# Designing a minibinder against UPF0311 protein A4R43_09520

The target is UPF0311 protein A4R43_09520 from Actinomycetes.

Target sequence: MPLIEPTLRFAFEARVKIAEPLWVGRAPEEEVMFTPITGGVVEGPRLTGEVLPYGGDWSTTRGKGESTELDARYLLRADDGGTIDIHNRGWYRAENEVEQRIRAGAEVSEAEYYYRTFPVFKTDAPAHAWLNTTVFVGMARAEAIDEVRIRFFALD

Starting binder: SEKVKLNLELMKAIFDVKDEMEAAKSLEEADAIGKKFKKLLIERFGVSEEKAERVLANVRRAARENNADGLEIYLKYHFRGQVLQ

This is the structural model for those sequences.
């Protein structure tokens, strides 16, 4: 019996507003920053709504900036009033030259860096129950100083 | 653009602070580095006194912890493309 090949289908995008990060501290070989989430919007064929201002991302940077592990927890509110919990973990890395251009505000293609997530959703809203039992990947990019744009794709 | 050029100058200053902090031989030397950087942030890059003081506090933290690498990470997060916004 042949193995099926996975397919990814775009589900929705979050435009996540963020604020000035806080330097939490370090453990051996790592530095932790907390970035507050202050709101945002959700748009897409499978979900529309907003990002609520009650969460943040605990990012852990290792190897003198070689890699950053992302660990965000926050809430979405669907247009029908449903509340959705998201725990969005993942990885960010970029070569130094690319990182310098990003931080200087130059245009940088998504192909030049790695910014990927694997979210888990939880909700008791009936219209959104499929989120509880579906595997997702997120394609993220830094959109502006105060915004991260994440497109979520369902693994069918 | 002039904004991109100034942001690149700030990125260089961040790397220079990290290198200076690694080479510092005492807390007194590190404190002087931090005060010089605070002055530069205010005078060259237009950072508010309040924000520059928070940065100085974290330079001092890095000195006490002997953690120049952590300081660089903090500064890069703190100043992502926004000094001239």
């Amino acid at each position: 019996m042949p193995l099926i090949e996975p397919t990814l289908r775009f589900a929705f995008e979050a435009r996540v507003k963020i604020a000035e990060p806080l330097w939490v501290g370090r453990a051996p070989e790592e530095e932790v920053m907390f970035t507050p989430i202050t709101g945002g919007v959700v748009e897409g064929p499978r979900l529309t709504g907003e990002v609520l201002p009650y969460g943040g991302d605990w990012s852990t940077t290792r190897g003198k900036g070689e890699s950053t592990e992302l660990d965000a927890r926050y809430l979405l509110r669907a247009d029908d009033g449903g509340t959705i919990d998201i725990h969005n973990r993942g990885w960010y890395r970029a070569e130094n030259e690319v990182e310098q251009r990003i931080r200087a505000g130059a245009e940088v293609s998504e192909a030049e860096y790695y910014y990927r997530t694997f979210p888990v959703f939880k909700t008791d809203a009936p219209a959104h129950a499929w989120l509880n039992t579906t595997v997702f990947v997120g394609m993220a990019r830094a959109e502006a100083i105060d915004e991260v744009r994440i497109r979520f794709f369902a693994l069918d | 653009s002039e904004k991109v050029k100034l942001n690149l100058e700030l990125m260089k200053a961040i790397f220079d602070v990290k290198d200076e902090m690694e080479a510092a031989k005492s807390l007194e030397e590190a404190d002087a580095i931090g005060k010089k950087f605070k002055k530069l942030l205010i005078e060259r890059f237009g950072v508010s006194e309040e924000k520059a003081e928070r940065v100085l506090a974290n330079v001092r933290r890095a000195a006490r912890e002997n953690n120049a690498d952590g300081l660089e990470i903090y500064l890069k997060y703190h100043f992502r493309g926004q000094v001239l916004q």

All structures and outcomes here are computed rather than measured, and real binding may differ.

## The binder's helical face

Problem: The first step is K12H+F15E, in binder helix 1. K12 has no lasting contact, and F15 rests on target Q100. Is predicted binding tighter or looser?

Solution: Neither, really, so the starting design stays. H12 makes no lasting contact either, while E15 hydrogen-bonds to Q100, apparently an even trade for the ring's packing.

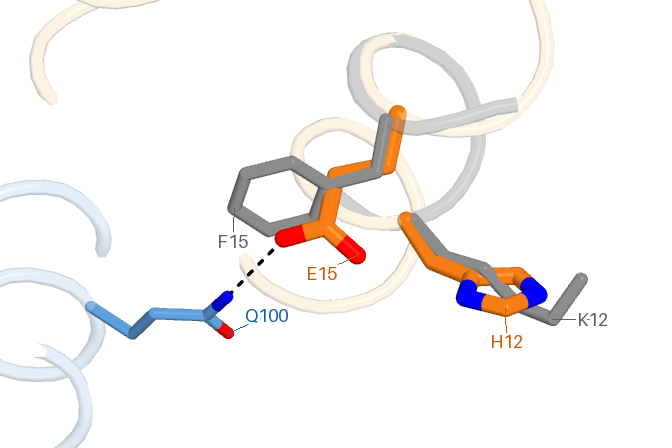
K12H+F15E near target Q100, with old side chains gray, new ones orange and target residues blue. Only one of the repeated predictions is pictured each time, with dashes for its possible hydrogen bonds; the text goes by what most predictions agree on, which may be fewer bonds.

Problem: Binder F15 rests on target Q100, E72 in helix 4 has no stable partner, and loop residue R80 lies near target R103. Does F15E+E72Y+R80S weaken or strengthen the modelled association?

Solution: It strengthens it, and all three swaps are kept. The pose shifts: E15 hydrogen-bonds to target Q100, Y72 to N96 and Q100, and S80 sits against R103. Binder K76 also gains a salt bridge to target E99. Added hydrogen bonds and relief of arginine repulsion may both contribute.

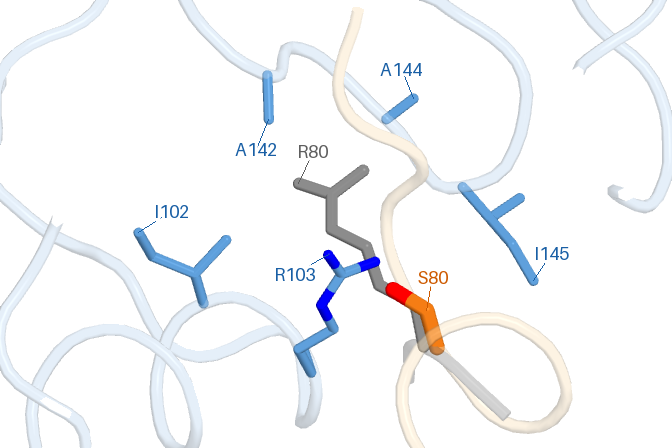
R80S with target I102, R103 and I145.

Problem: Binder L8 in helix 1 touches target R101 and A104. R61 in helix 3 lies on target W23 and hydrogen-bonds to the W23 and V24 backbone. Is L8E+R61W expected to retain, exceed or fall short of the binding of the best design so far?

Solution: It falls far short and is dropped. No reliable pose emerges, so new contacts are unknown. Either charging a nonpolar contact or removing the arginine's hydrogen bonds could be responsible.

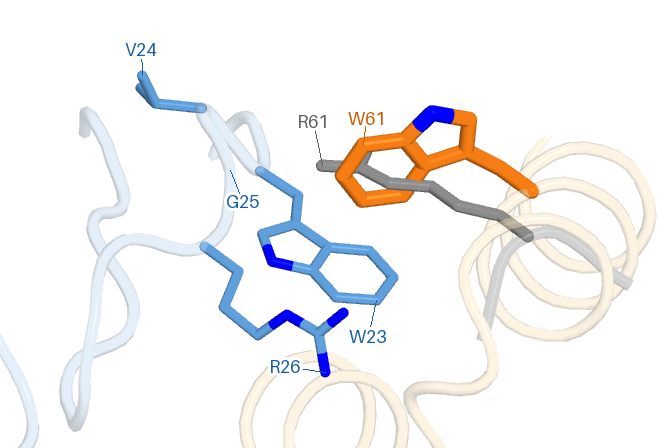
R61W with target W23, V24 and R26.

## The loops and helix 4

Problem: In the binder's tail, Q82 touches target A142 and A144, while Q85 touches D57 and hydrogen-bonds to the Y115 backbone. Does Q82L+Q85D improve predicted binding?

Solution: No, it is roughly neutral and is not kept. L82 only grazes target I145 and D85 has no lasting partner, suggesting that the glutamines' contacts matter little.

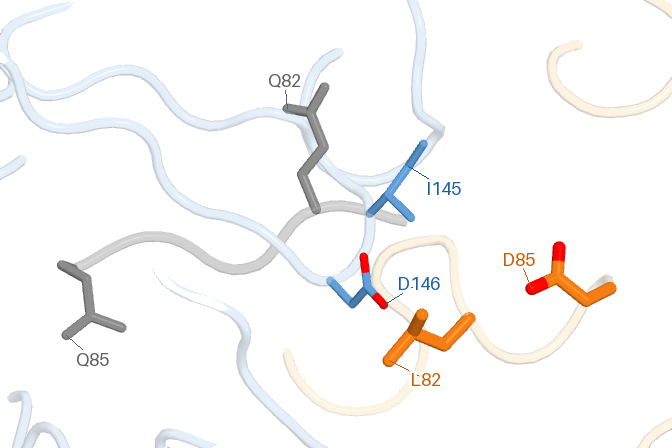
Q82L+Q85D near target I145 and D146, with the old binder overlaid on the new pose.

Problem: Binder loop residue N67 hydrogen-bonds to target E31, and Y77 in helix 4 touches P21, M33 and R103. If the best design so far acquires N67V+Y77I, which way does computed binding move?

Solution: Downward, most likely, so neither swap stays. V67 touches target W23 but cannot bond to E31, I77 keeps only P21, and binder K76 loses its salt bridge. Both new side chains may be too short or too nonpolar.

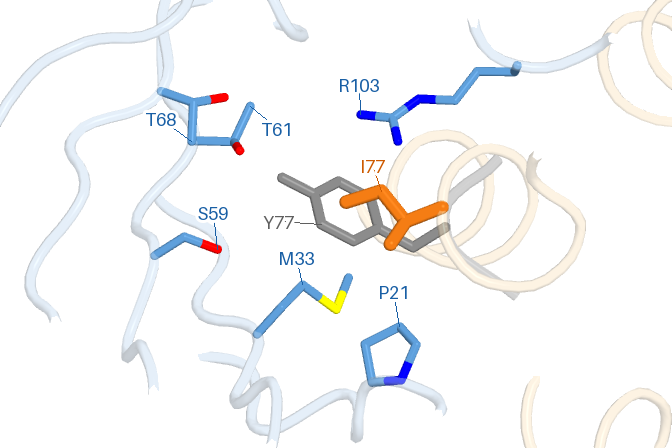
Y77I with target P21, M33 and R103.

Problem: Binder N58 in helix 3 touches target W23, Y72 hydrogen-bonds to N96 and Q100, and Q82 touches A142 and A144. Is N58E+Y72L+Q82R predicted to bind less well than the best design so far?

Solution: Yes, less well, and it is set aside. E58 forms a salt bridge with target R26 and R82 touches P21, but L72 has no stable partner. Binder R61 and N67 also lose hydrogen bonds. The missing tyrosine is a plausible cause, though this step cannot isolate it.

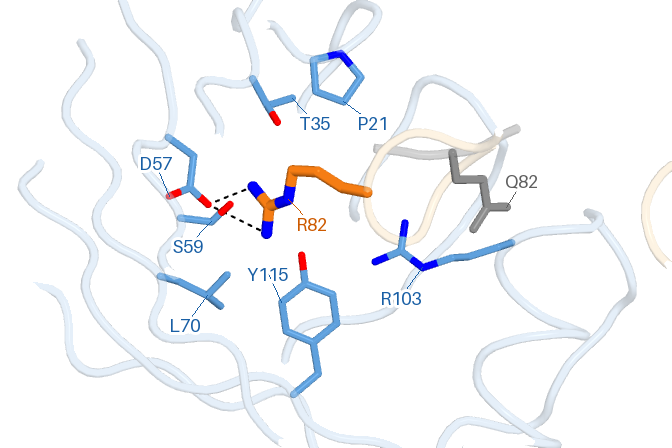
Q82R near target P21, D57 and R103, with the old binder overlaid on the new pose.

## Around target Q100, R103 and A104

Problem: Binder K12 has no lasting target contact. Is predicted binding tighter or looser after K12H alone?

Solution: Tighter, and H12 joins the best design so far. It only brushes target Q100, which hardly explains the gain. The swap was neutral alongside F15E in the first step, so its benefit may depend on the surrounding design.

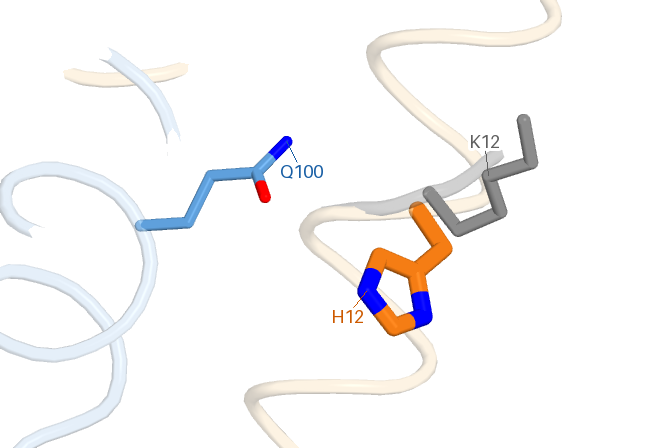
K12H with target Q100.

Problem: Binder M11 in helix 1 lies against target Q100 and R103. Does M11V weaken or strengthen the computed association?

Solution: It weakens it greatly, so M11 stays. V11 touches the same residues and salt bridges appear elsewhere, but binder L8 leaves target R101 and Y72 loses its hydrogen bonds. Methionine's long, flexible chain probably seats the helix in a way that branched valine cannot.

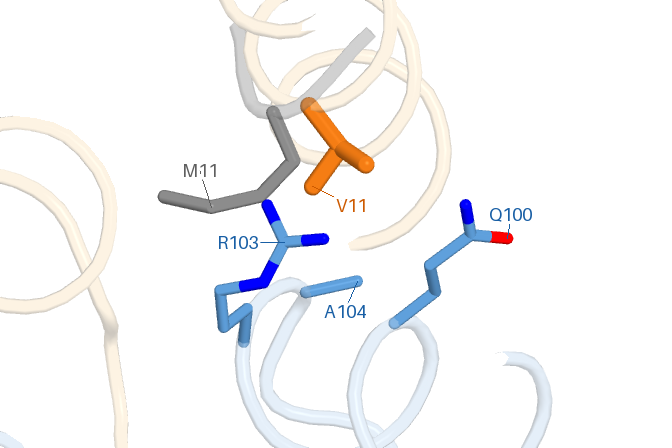
M11V with target Q100, R103 and A104.

Problem: Binder R54 in helix 3 forms a salt bridge with target E20, K76 touches E99, and S80 hydrogen-bonds to R103. Determine whether R54K+K76Q+S80R retains, exceeds or falls short of the predicted binding of the best design so far.

Solution: It falls far short and is discarded. K54 keeps the bridge, Q76 moves to target R103, and R80 puts positive charge beside that same arginine. Binder L8, M11 and Y72 each lose contact with part of the target helix. Renewed repulsion is a likely contributor.

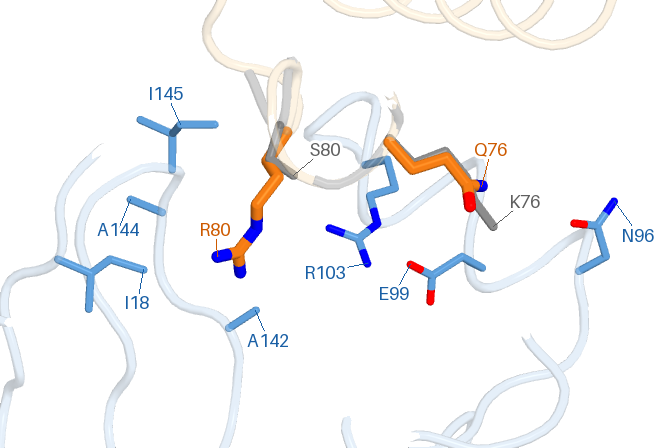
S80R+K76Q with target N96, E99 and R103.

Problem: Binder M11 touches target Q100 and R103, and N58 touches W23. Does M11Y+N58F improve modelled binding?

Solution: No, it makes it much worse, and both swaps are dropped. F58 still meets target W23, but Y11 trades Q100 for A104, and binder L8, Y77 and S80 lose contacts. Together with M11V, this suggests that position 11 is sensitive to shape.

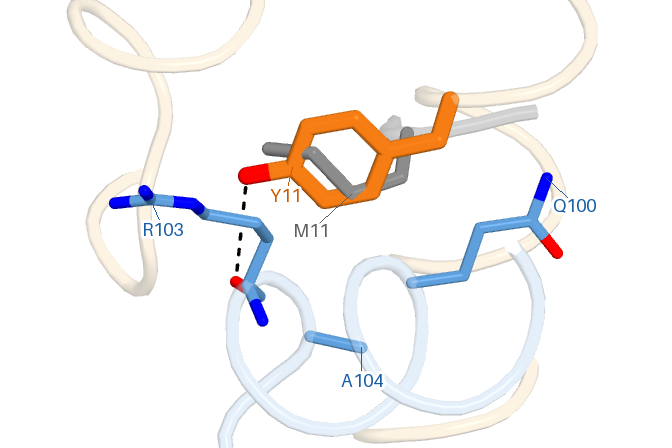
M11Y with target Q100, R103 and A104.

Problem: Binder L8 rests on target R101 and A104, and Y77 on P21, M33 and R103. Suppose the best design so far acquires L8V+Y77F: where does predicted binding go?

Solution: Sharply downward, so neither is kept. V8 just grazes target A104, F77 only skims its surroundings, including S59, T61 and T68, and binder Y72 loses its hydrogen bonds. Valine may lack reach, and phenylalanine offers those hydroxyls no polar partner.

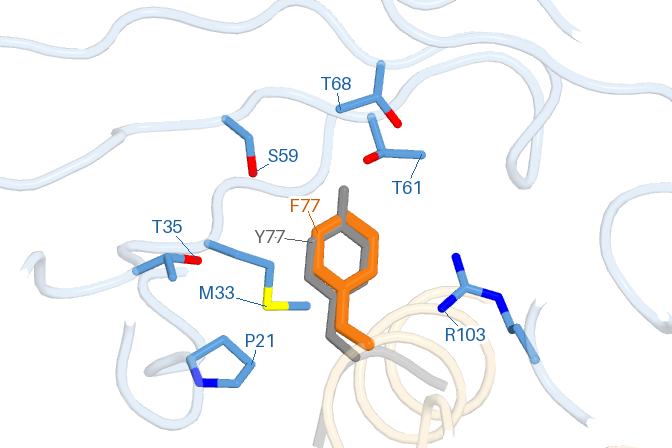
Y77F with target M33, S59, T61 and T68.

Problem: Binder N7 in helix 1 touches target A104 and hydrogen-bonds to its backbone. Is N7D expected to bind less well than the best design so far?

Solution: Yes, far less well, and N7 stays. The variant has no dependable pose. Asparagine's amide can donate a hydrogen bond to a backbone carbonyl, whereas similarly sized aspartate cannot, which probably explains the loss.

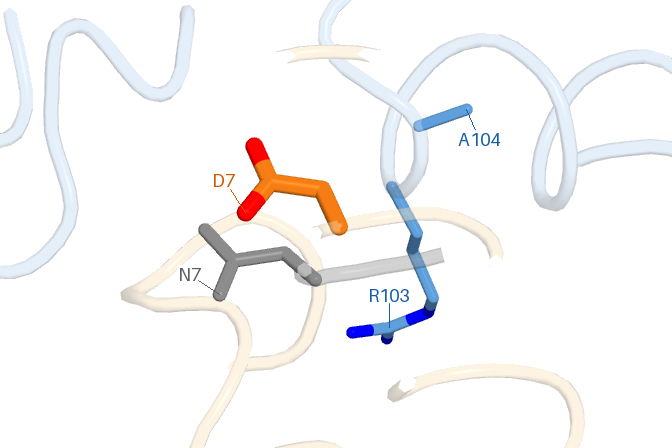
N7D with target R103 and A104.

Problem: Binder E15 hydrogen-bonds to target Q100, and K76 lies against E99. Does E15M+K76R give tighter or looser computed binding?

Solution: Much looser, so the pair is dropped. M15 only brushes target N96 and Q100. R76 forms a salt bridge with E99 but also approaches positive R103, while binder M11 and Y72 lose Q100. Disruption around Q100 may outweigh the bridge.

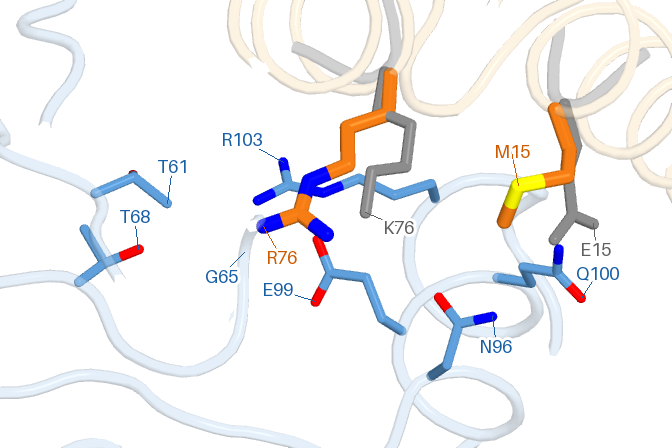
K76R+E15M with target E99, Q100 and R103.

Problem: Binder L8 touches target R101 and A104. In helix 4, Y74 lies on target W23 and M33, and F79 grazes R103. Does L8Q+Y74W+F79D weaken or strengthen the predicted association?

Solution: It weakens it greatly and is not kept. W74 holds the old contacts and bonds to the target P21 backbone, but Q8 hardly reaches A104 and D79 sits near negative E20. Binder Y72 again loses its hydrogen bonds. Poorer packing and charge repulsion could both contribute.

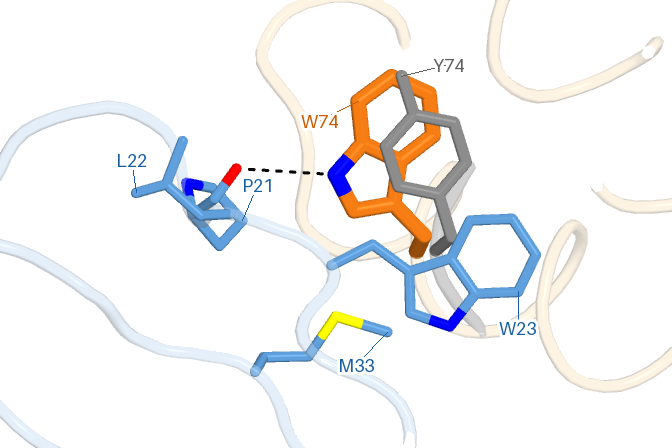
Y74W with target P21, W23 and M33.

## The target's strands and nearby loops

Problem: Binder V17 in helix 1 has no lasting contact, and Y77 touches target P21, M33 and R103. Does V17L+Y77R retain, exceed or fall short of the modelled binding of the best design so far?

Solution: It exceeds it, and both swaps carry forward. L17 stays off the interface, while R77 hydrogen-bonds to target S59, T61 and T68 despite nearby R103. A long hydrogen-bond donor seems to suit these hydroxyls better than isoleucine or phenylalanine does, although V17L may contribute indirectly.

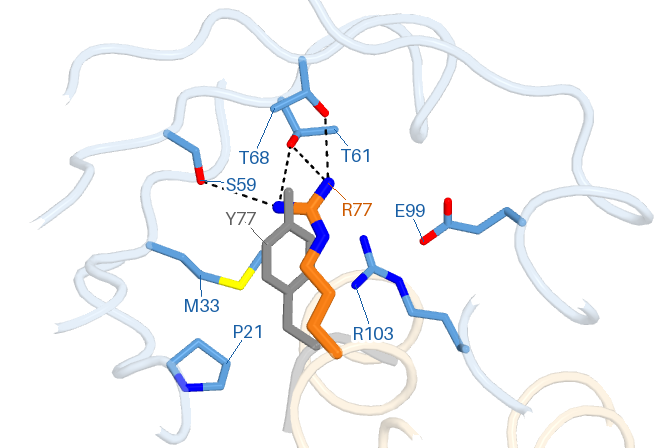
Y77R with target S59, T61, T68 and R103.

Problem: In binder helix 3, neither R54 nor R64 now has a stable target partner. Does R54F+R64E improve predicted binding?

Solution: Yes, and this becomes the best design so far. Neither new residue makes lasting contact. Binder H12 gains a hydrogen bond to target Q100, while R61 lets go of W23 and V24. These contacts do not clearly explain the gain.

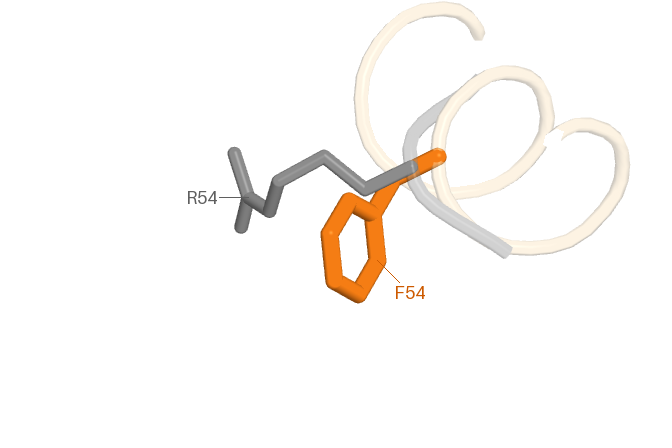
R54F, with no target residue close enough to draw.

Problem: Binder N58 touches target W23, and H78 in helix 4 hydrogen-bonds to E20. If the best design so far acquires N58E+H78L, which way does computed binding move?

Solution: Upward, most likely, and both swaps stay. E58 forms a salt bridge with target R26, L78 rests against E20, and binder Y74 bonds to the P21 backbone. The charge pairing may help, but N58E also appeared in a poorer variant lacking Y72, so it cannot claim the credit alone.

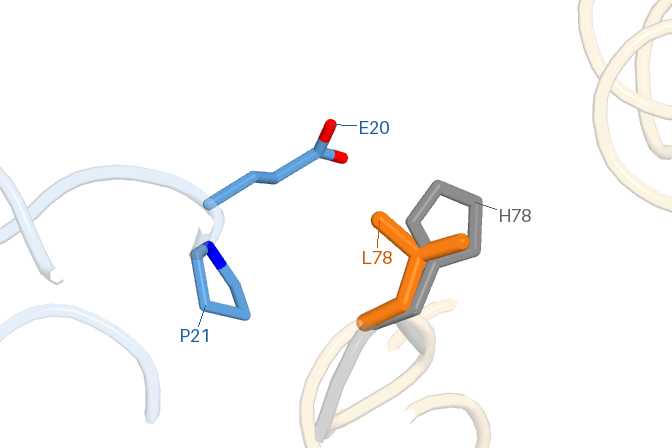
H78L with target E20 and P21.

Problem: Binder L8 touches target R101 and A104, and R61 now lies against like-charged R26. Is L8W+R61D predicted to bind less well than the best design so far?

Solution: Yes, far less well, and it is dropped. No trustworthy pose is found. Aspartate might be expected to suit target R26, so tryptophan's bulk is a suspect, but the swaps cannot be separated.

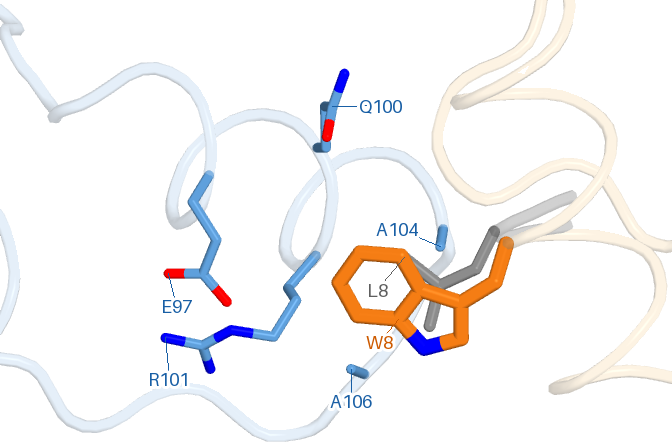
L8W near target Q100, R101 and A104, with the variant overlaid on the earlier design's pose.

## What this target wants from a binder

The best design overall carries K12H+F15E+V17L+R54F+N58E+R64E+E72Y+Y77R+H78L+R80S. It has a confidently modelled interface and is predicted to bind far better than the start.

Final binder: SEKVKLNLELMHAIEDLKDEMEAAKSLEEADAIGKKFKKLLIERFGVSEEKAEFVLAEVRRAAEENNADGLYIYLKRLFSGQVLQ

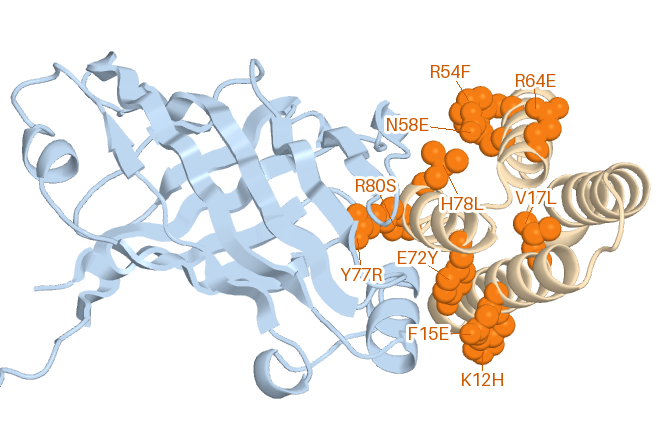
The final complex, with the target pale blue, the binder pale orange and side chains that differ from the start as orange spheres.

Against target Q100 to A104, the predictions favor a precise fit from binder helix 1: an amide at N7, leucine at L8 and flexible methionine at M11. N7D and M11V are each very costly alone. Every variant replacing L8 also fares far worse, though always with other swaps present.

They also favor polar partners for polar patches. Binder E15 and Y72 meet target N96 and Q100, K76 lies by E99, R77 reaches T61 and T68, and E58 and E65 pair with R26. Binder Y74 supplies aromatic packing on target W23 and M33, and small S80 fits beside R103.

The predictions argue against aspartate at binder position 7, reshaping positions 8 and 11, a purely nonpolar residue at 77 and arginine at 80. Like charges can be tolerated, as R77 shows, but new salt bridges do not rescue variants that lose their hold around target Q100.